Biochemist: The target is a replication initiator A N-terminal domain-containing protein from Clostridia: MKTNYFYGTQAEQFSFIRIPKELVVGEAFSSLSIQAKILYGMLLDRMGMSYKNKWMDEENKVYIVYSLDEIQSDMNVSKHKAVDCLAELEDVGLIVKKKRGKGLPNQIYVKNFAKTQVASASV

The starting nanobody, numbered sequentially along its chain, is: QVQLQESGGGLVEAGGSLRLSCLGSGLTSSIDAMGWFRQAPGKEREFVASITTGSGGTNYADSVKGRFTISRDNAKNTVYLQMSSLKPEDTAVYYCAGLLLSGRTVWGQGTQVTVSS

Co-folded model of the target and the binder:
């Protein structure tokens, strides 16, 4: 692999997985593995796309799908680790999974933890 | 690995009807939902209708409710948009879209619908 120095604003050449800083540095989420934090960022990206593209359930809630196979491939992790990361996120309330039965993949609802309190949102 | 191919576009008089088809090919088992979007010249692409693979639940933009019907033949990996009571403002390129199990959306190349007054 060859590498070069950055010149000017070349950091903009990359596509990014955006992980909320509070998720990484905040104490409230210290129990999450690094892999779970990365997965949350990947879910947020998909949530943004589903919102833009109106992928909604029967109750008009925006959802995503993200199969275990795709998570394993994208993150280069085992199936067991992918399951564990989803469970970590669900345990702390950052996602909700909806089972659909019949072998259908779960719908995932990504929860926003950065929602500001009403008073703080006024600035 | 998923390709979507629209068909059925064309020129139609106001008040007329048209049926669009979207055929999925390739790794179609990776599609969880399909939908229709449209883009008129100089405007942003807007949502028209969607249908989920499992429940068959549908959603429609307010501008087309009661005039357009989305349906899906899961065995043929084909989604249809039946358009009725067409208006000149329905003129646009219509795109088929699929929500993949990767969480990404795949798009067709679009089909032109032109409604003459």

Structural biologist: All structures and binding effects here are predicted, and none is measured.

Biochemist: What does D32M, in the binder's CDR1, do in the first trial?

Structural biologist: Predicted binding is much weaker. D32 packs against the target's V65 and forms a salt bridge with its R100. With methionine, the binder has no reliable placement, plausibly because a neutral side chain cannot pair with that arginine. The starting design remains the reference.

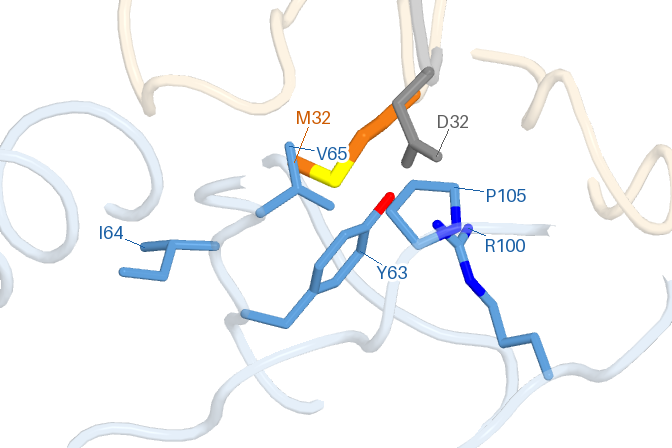
D32M overlaid on the reference pose near target Y63, V65 and R100, with the old side chain gray, the new one orange and target residues blue. Only one of the repeated predictions is pictured each time, with dashes for its possible hydrogen bonds; only those that persist from model to model count as bonds in the text.

Biochemist: What about S50N and G57H in CDR2, with R104N in CDR3?

Structural biologist: This is a better predicted binder and becomes the reference. S50 only grazes target W55, whereas N50 packs against it and hydrogen-bonds to the target's K54 backbone. H57 reaches target D57 and E58, where glycine has no lasting contact. R104N removes a positive charge beside target R46, probably easing repulsion. Any of the three could contribute.

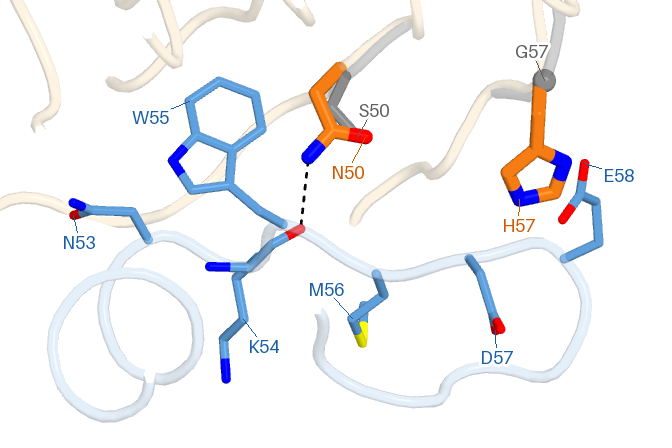
S50N and G57H beside target K54, W55, D57 and E58.

Biochemist: And D32V, S55K and S102M, one in each CDR?

Structural biologist: They are predicted to weaken binding greatly, and no dependable pose emerges. In the reference, D32 bonds to target Y63 and R100, S55 brushes target E58, and S102 packs on target E70 while its backbone bonds to R46. Losing the aspartate again is a likely cause, though the other substitutions may matter too.

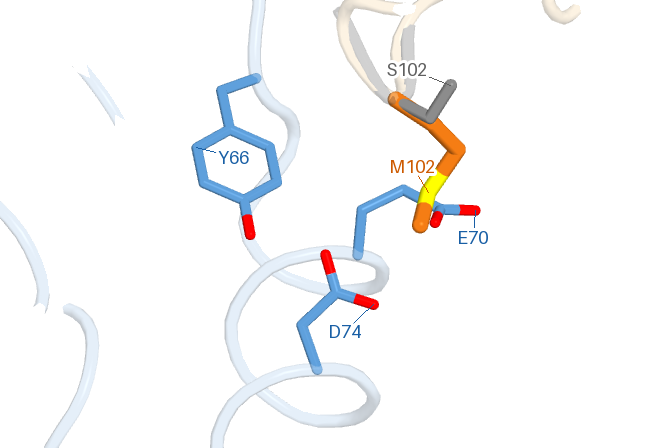
S102M overlaid on the reference pose near target Y66, E70 and D74.

Biochemist: How do M34V in CDR1, G54S in CDR2 and L101F in CDR3 fare?

Structural biologist: The modelled interaction gets stronger, so all three are carried forward. Binder residue 34 hardly meets target W55 either way. S54 now rests against target L104, and F101 covers L104 and P105, a nonpolar surface suited to a ring, instead of V65 and P105.

CDR3 also changes partners. The backbone bond to target S67 passes from residue 101 to S102, and the one to target R46 from S102 to G103, while N104 gains a bond to R46. S102 leaves target E70, and G103 loses its bond to target V65. No substitution can be credited alone.

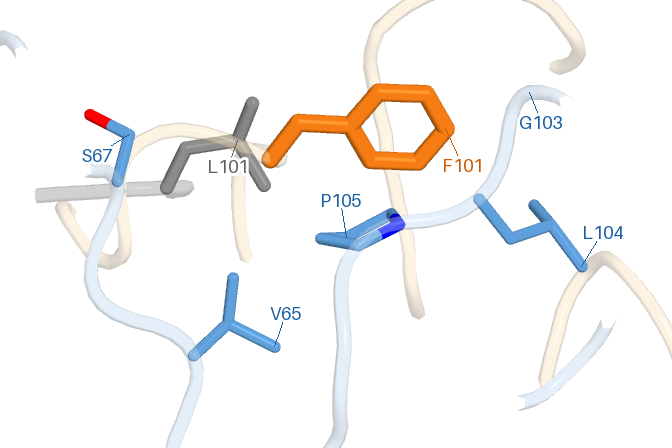
L101F among target V65, S67, L104 and P105.

Biochemist: What happens with G103E in CDR3?

Structural biologist: It is a far poorer predicted binder. The binder's G103 bonds to target R46 through its backbone, and with glutamate the complex cannot be placed with confidence. Although an acid might seem to suit arginine, the loop probably needs glycine's small size or flexibility here.

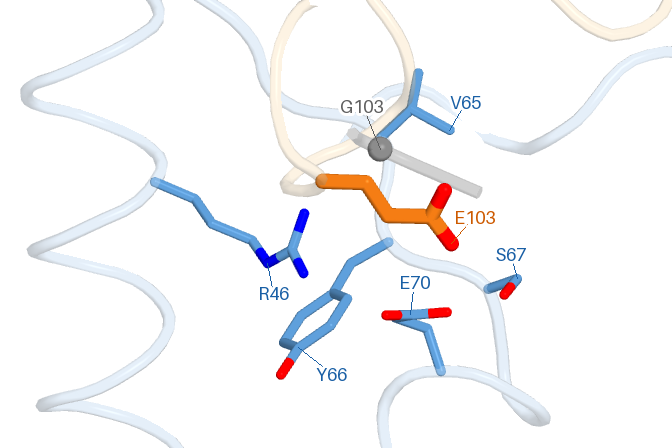
G103E overlaid on the reference pose near target R46, Y66 and E70.

Biochemist: And N50I, in CDR2?

Structural biologist: Predicted binding becomes far weaker, with no trustworthy pose. N50 bonds to the target's K54 backbone and lies against its W55. Isoleucine is branched and nonpolar, so it may crowd this spot or cover a backbone group that prefers a polar neighbour.

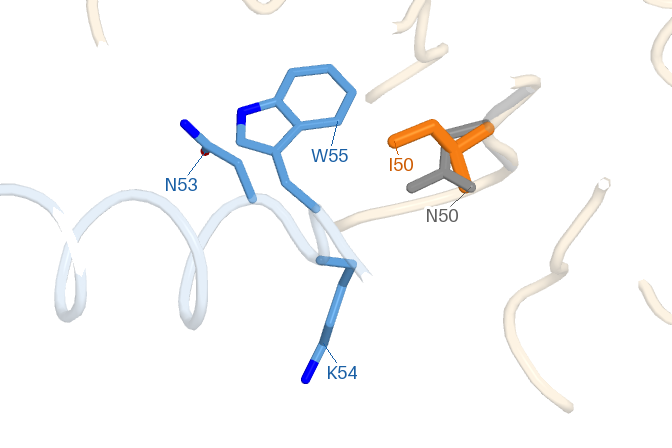
N50I overlaid on the reference pose near target N53, K54 and W55.

Biochemist: What comes of N59F in CDR2, with A97G and L100F in CDR3?

Structural biologist: The modelled interaction gets weaker. F59 packs on target K54 and M56, where asparagine only skims M56 and N60, and the binder's framework F37 gains contact with target W55. Binder residues 97 and 100 stay marginal to target W55 and V65, respectively. These contacts don't explain the loss, and the reference stands.

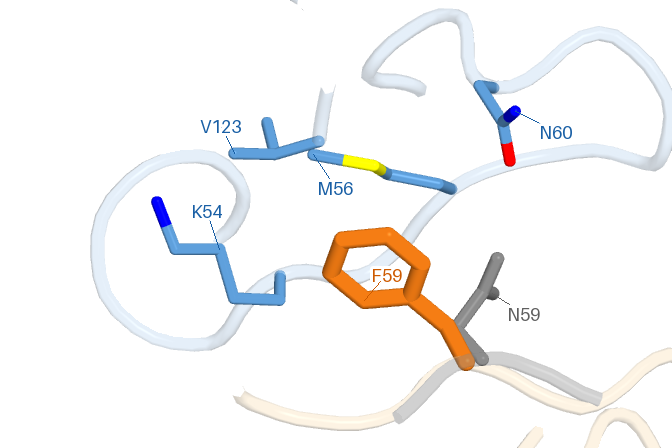
N59F near target K54, M56 and N60.

Biochemist: What does H57K do in CDR2?

Structural biologist: Predicted binding is about the same. Histidine packs on target E58, while lysine lies against both D57 and E58 and hydrogen-bonds to target N60. The binder's S55 also packs on E58. A positive charge suits this acidic loop, but solvent exposure may limit its value. The reference keeps histidine.

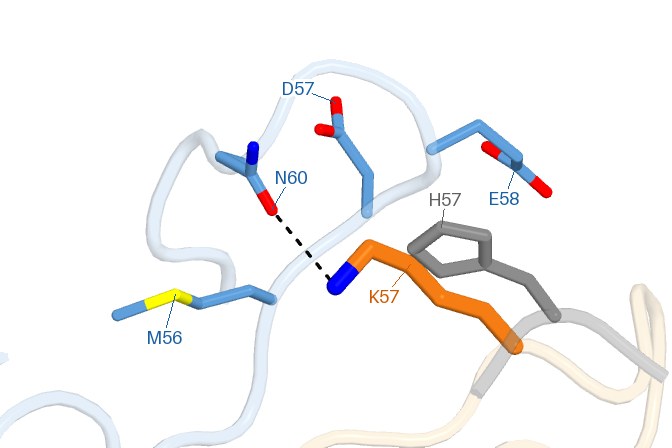
H57K beside target D57, E58 and N60.

Biochemist: And N59Y by itself, in the same CDR?

Structural biologist: It leaves predicted binding essentially unchanged and isn't kept. Like phenylalanine, tyrosine packs on target K54 and M56, closer contact than asparagine makes. A ring is therefore tolerated, suggesting that the earlier loss involves A97G, L100F or phenylalanine's lack of a hydroxyl.

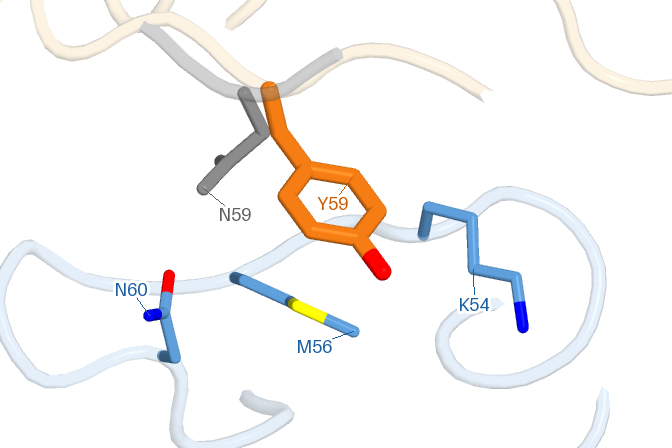
N59Y near target K54, M56 and N60.

Biochemist: What if N50S restores the starting residue in CDR2?

Structural biologist: The modelled interaction is about as strong. Serine gives up the bond to the target's K54 backbone and only brushes K54 and W55, so that bond appears dispensable. Isoleucine's penalty more likely reflects its shape or nonpolar character. N50 stays in the reference.

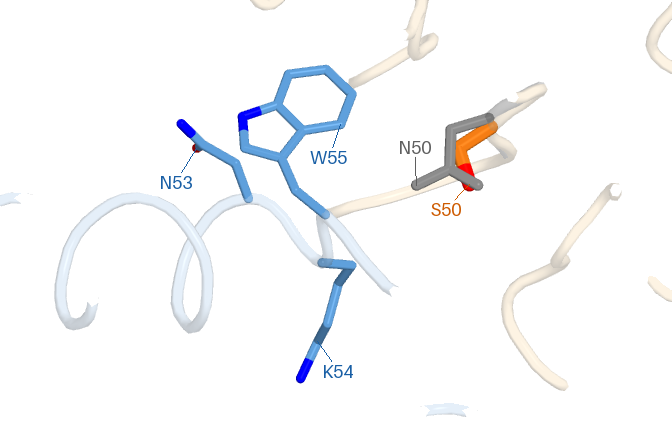
N50S beside target N53, K54 and W55.

Biochemist: How about S55T, also in CDR2?

Structural biologist: There is no real change in predicted binding. Both side chains hydrogen-bond to target E58, so threonine's hydroxyl seems to do the same job, with its extra methyl adding little. Serine is retained.

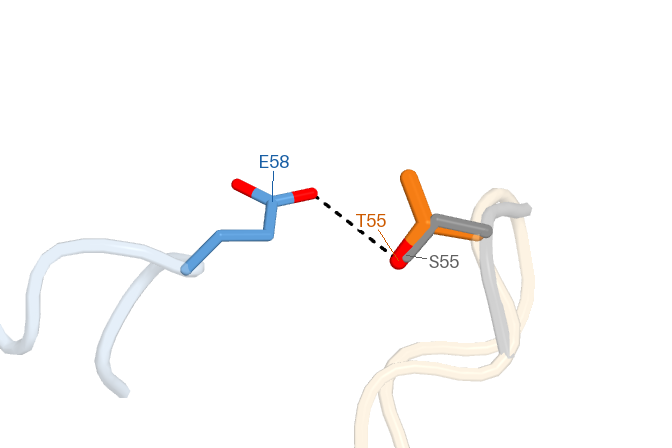
S55T next to target E58.

Biochemist: And L100Q in CDR3?

Structural biologist: Predicted binding holds about level. Leucine and glutamine each make only glancing contact with target V65, which probably explains why polarity matters little here. The reference is unchanged.

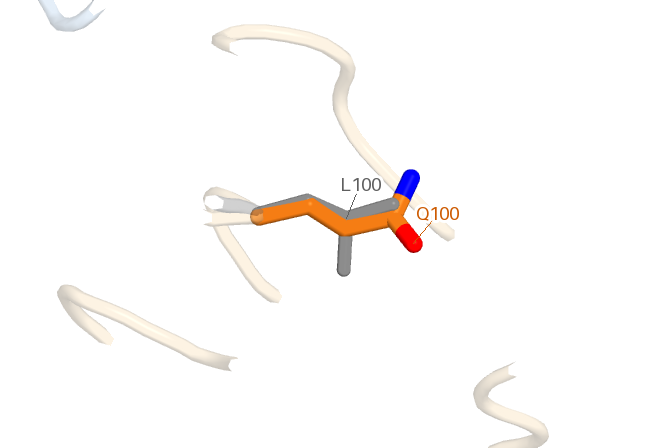
L100Q, with no target residue close enough to be drawn.

Biochemist: What is the effect of G35M in CDR1?

Structural biologist: It is predicted to weaken binding sharply, leaving no credible pose. The binder's G35 is just within reach of target W55. A long side chain could take the space that tryptophan needs, or disturb the nanobody's own packing.

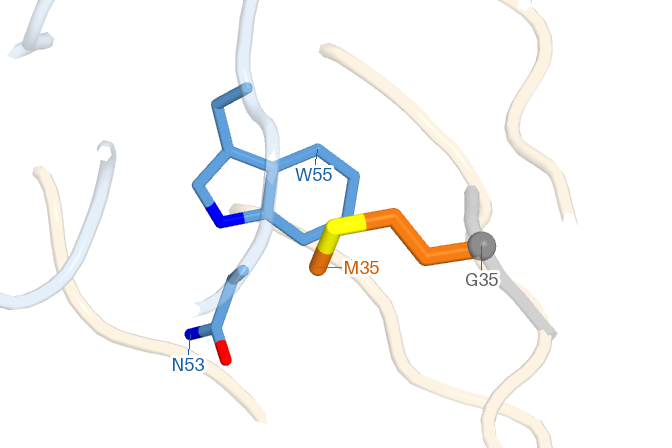
G35M overlaid on the reference pose near target N53 and W55.

Biochemist: What about S55T and H57A in CDR2, with F101I in CDR3?

Structural biologist: That makes a much poorer predicted binder. T55 no longer bonds to target E58, and A57 loses histidine's packing there. I101 keeps target P105 but loses L104. The backbone bonds to target S67 and R46 return to binder residues 101 and 102, and N104 loses its bond to R46.

New bonds from binder S54 to target R100 and from binder N59 to the target's M56 backbone don't compensate. Since S55T alone is neutral, H57A, F101I or the combination is the likelier cause.

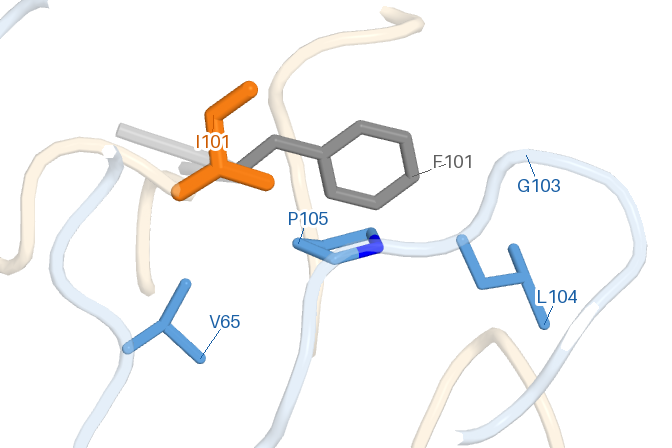
F101I near target V65, L104 and P105.

Biochemist: And T53I, in CDR2?

Structural biologist: Predicted binding is stronger, and this becomes the reference. Neither threonine nor isoleucine makes persistent contact with the target, so the contacts don't explain the gain. An effect on the loop's shape is possible, but that is conjecture.

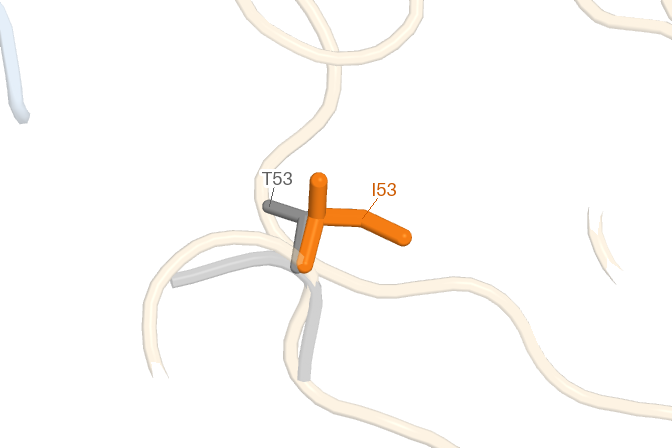
T53I, with no target residue close enough to be drawn.

Biochemist: What do L99M, F101I and N104R do together in CDR3?

Structural biologist: The modelled interaction gets much weaker. M99 packs on target W55 and Y63 as leucine does, but I101 again loses target L104. The binder's N104 hydrogen-bonds to target R46 and E70, whereas arginine forms salt bridges with E70 and D74 but puts a positive charge beside R46.

The loop also shifts toward its starting contacts: S102 trades its bond to target S67 for R46 and packs on E70, and G103 bonds to target V65. The lost ring and the repulsion are both plausible causes, though neither is tested alone.

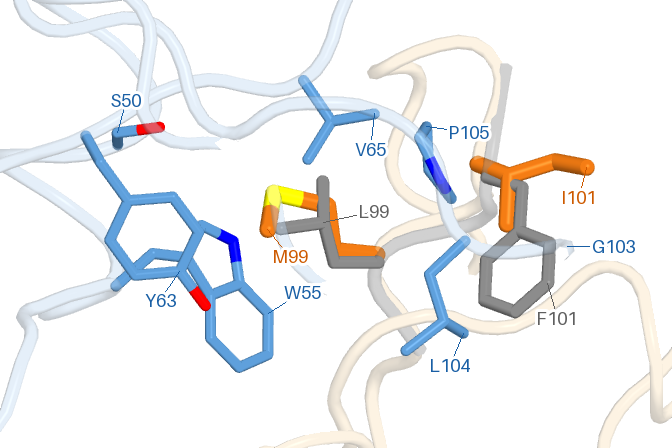
F101I and L99M near target W55, Y63, L104 and P105.

Biochemist: Which design is best overall?

Structural biologist: The one carrying M34V, S50N, T53I, G54S, G57H, L101F and R104N. It is a far better predicted binder than the start, with a confidently modelled interface. Its sequence is: QVQLQESGGGLVEAGGSLRLSCLGSGLTSSIDAVGWFRQAPGKEREFVANITISSGHTNYADSVKGRFTISRDNAKNTVYLQMSSLKPEDTAVYYCAGLLFSGNTVWGQGTQVTVSS

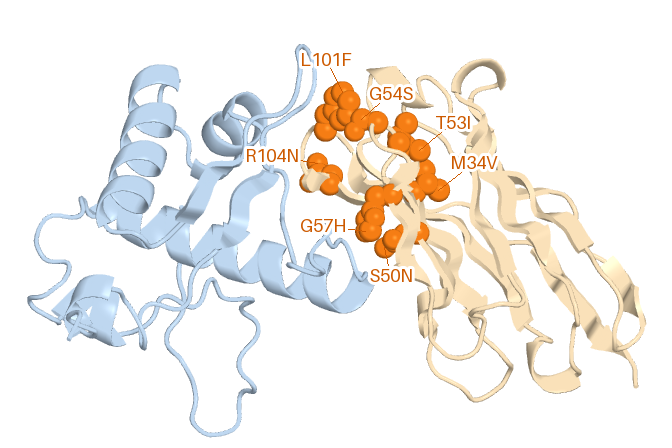
The whole final complex, with the target pale blue, the binder pale orange and side chains that differ from the start as orange spheres.

Biochemist: So what does this target want from a binder?

Structural biologist: The predictions favor an aspartate at binder position 32, facing target R100 and Y63. Target W55 is cradled by binder A33, L99 and N50, with serine serving about equally at 50, while framework F37 and F47 rest on target N53 and K54.

In CDR3, they favor glycine at 103 and backbone bonds to target S67 and R46. The best design also has an aromatic ring at 101 over target L104 and P105, and a neutral, polar residue at 104 between target R46 and E70, though both are supported only by combined substitutions. In CDR2, histidine or lysine at 57 suits target D57 and E58, and isoleucine is favored at 53 for reasons unknown. Binder positions 55, 59 and 100 tolerate some variation.

The predictions argue against removing the acid at 32, putting large side chains in place of the glycines at 35 and 103, or using isoleucine at 50. More tentatively, they disfavor isoleucine at 101 and a positive charge beside target R46.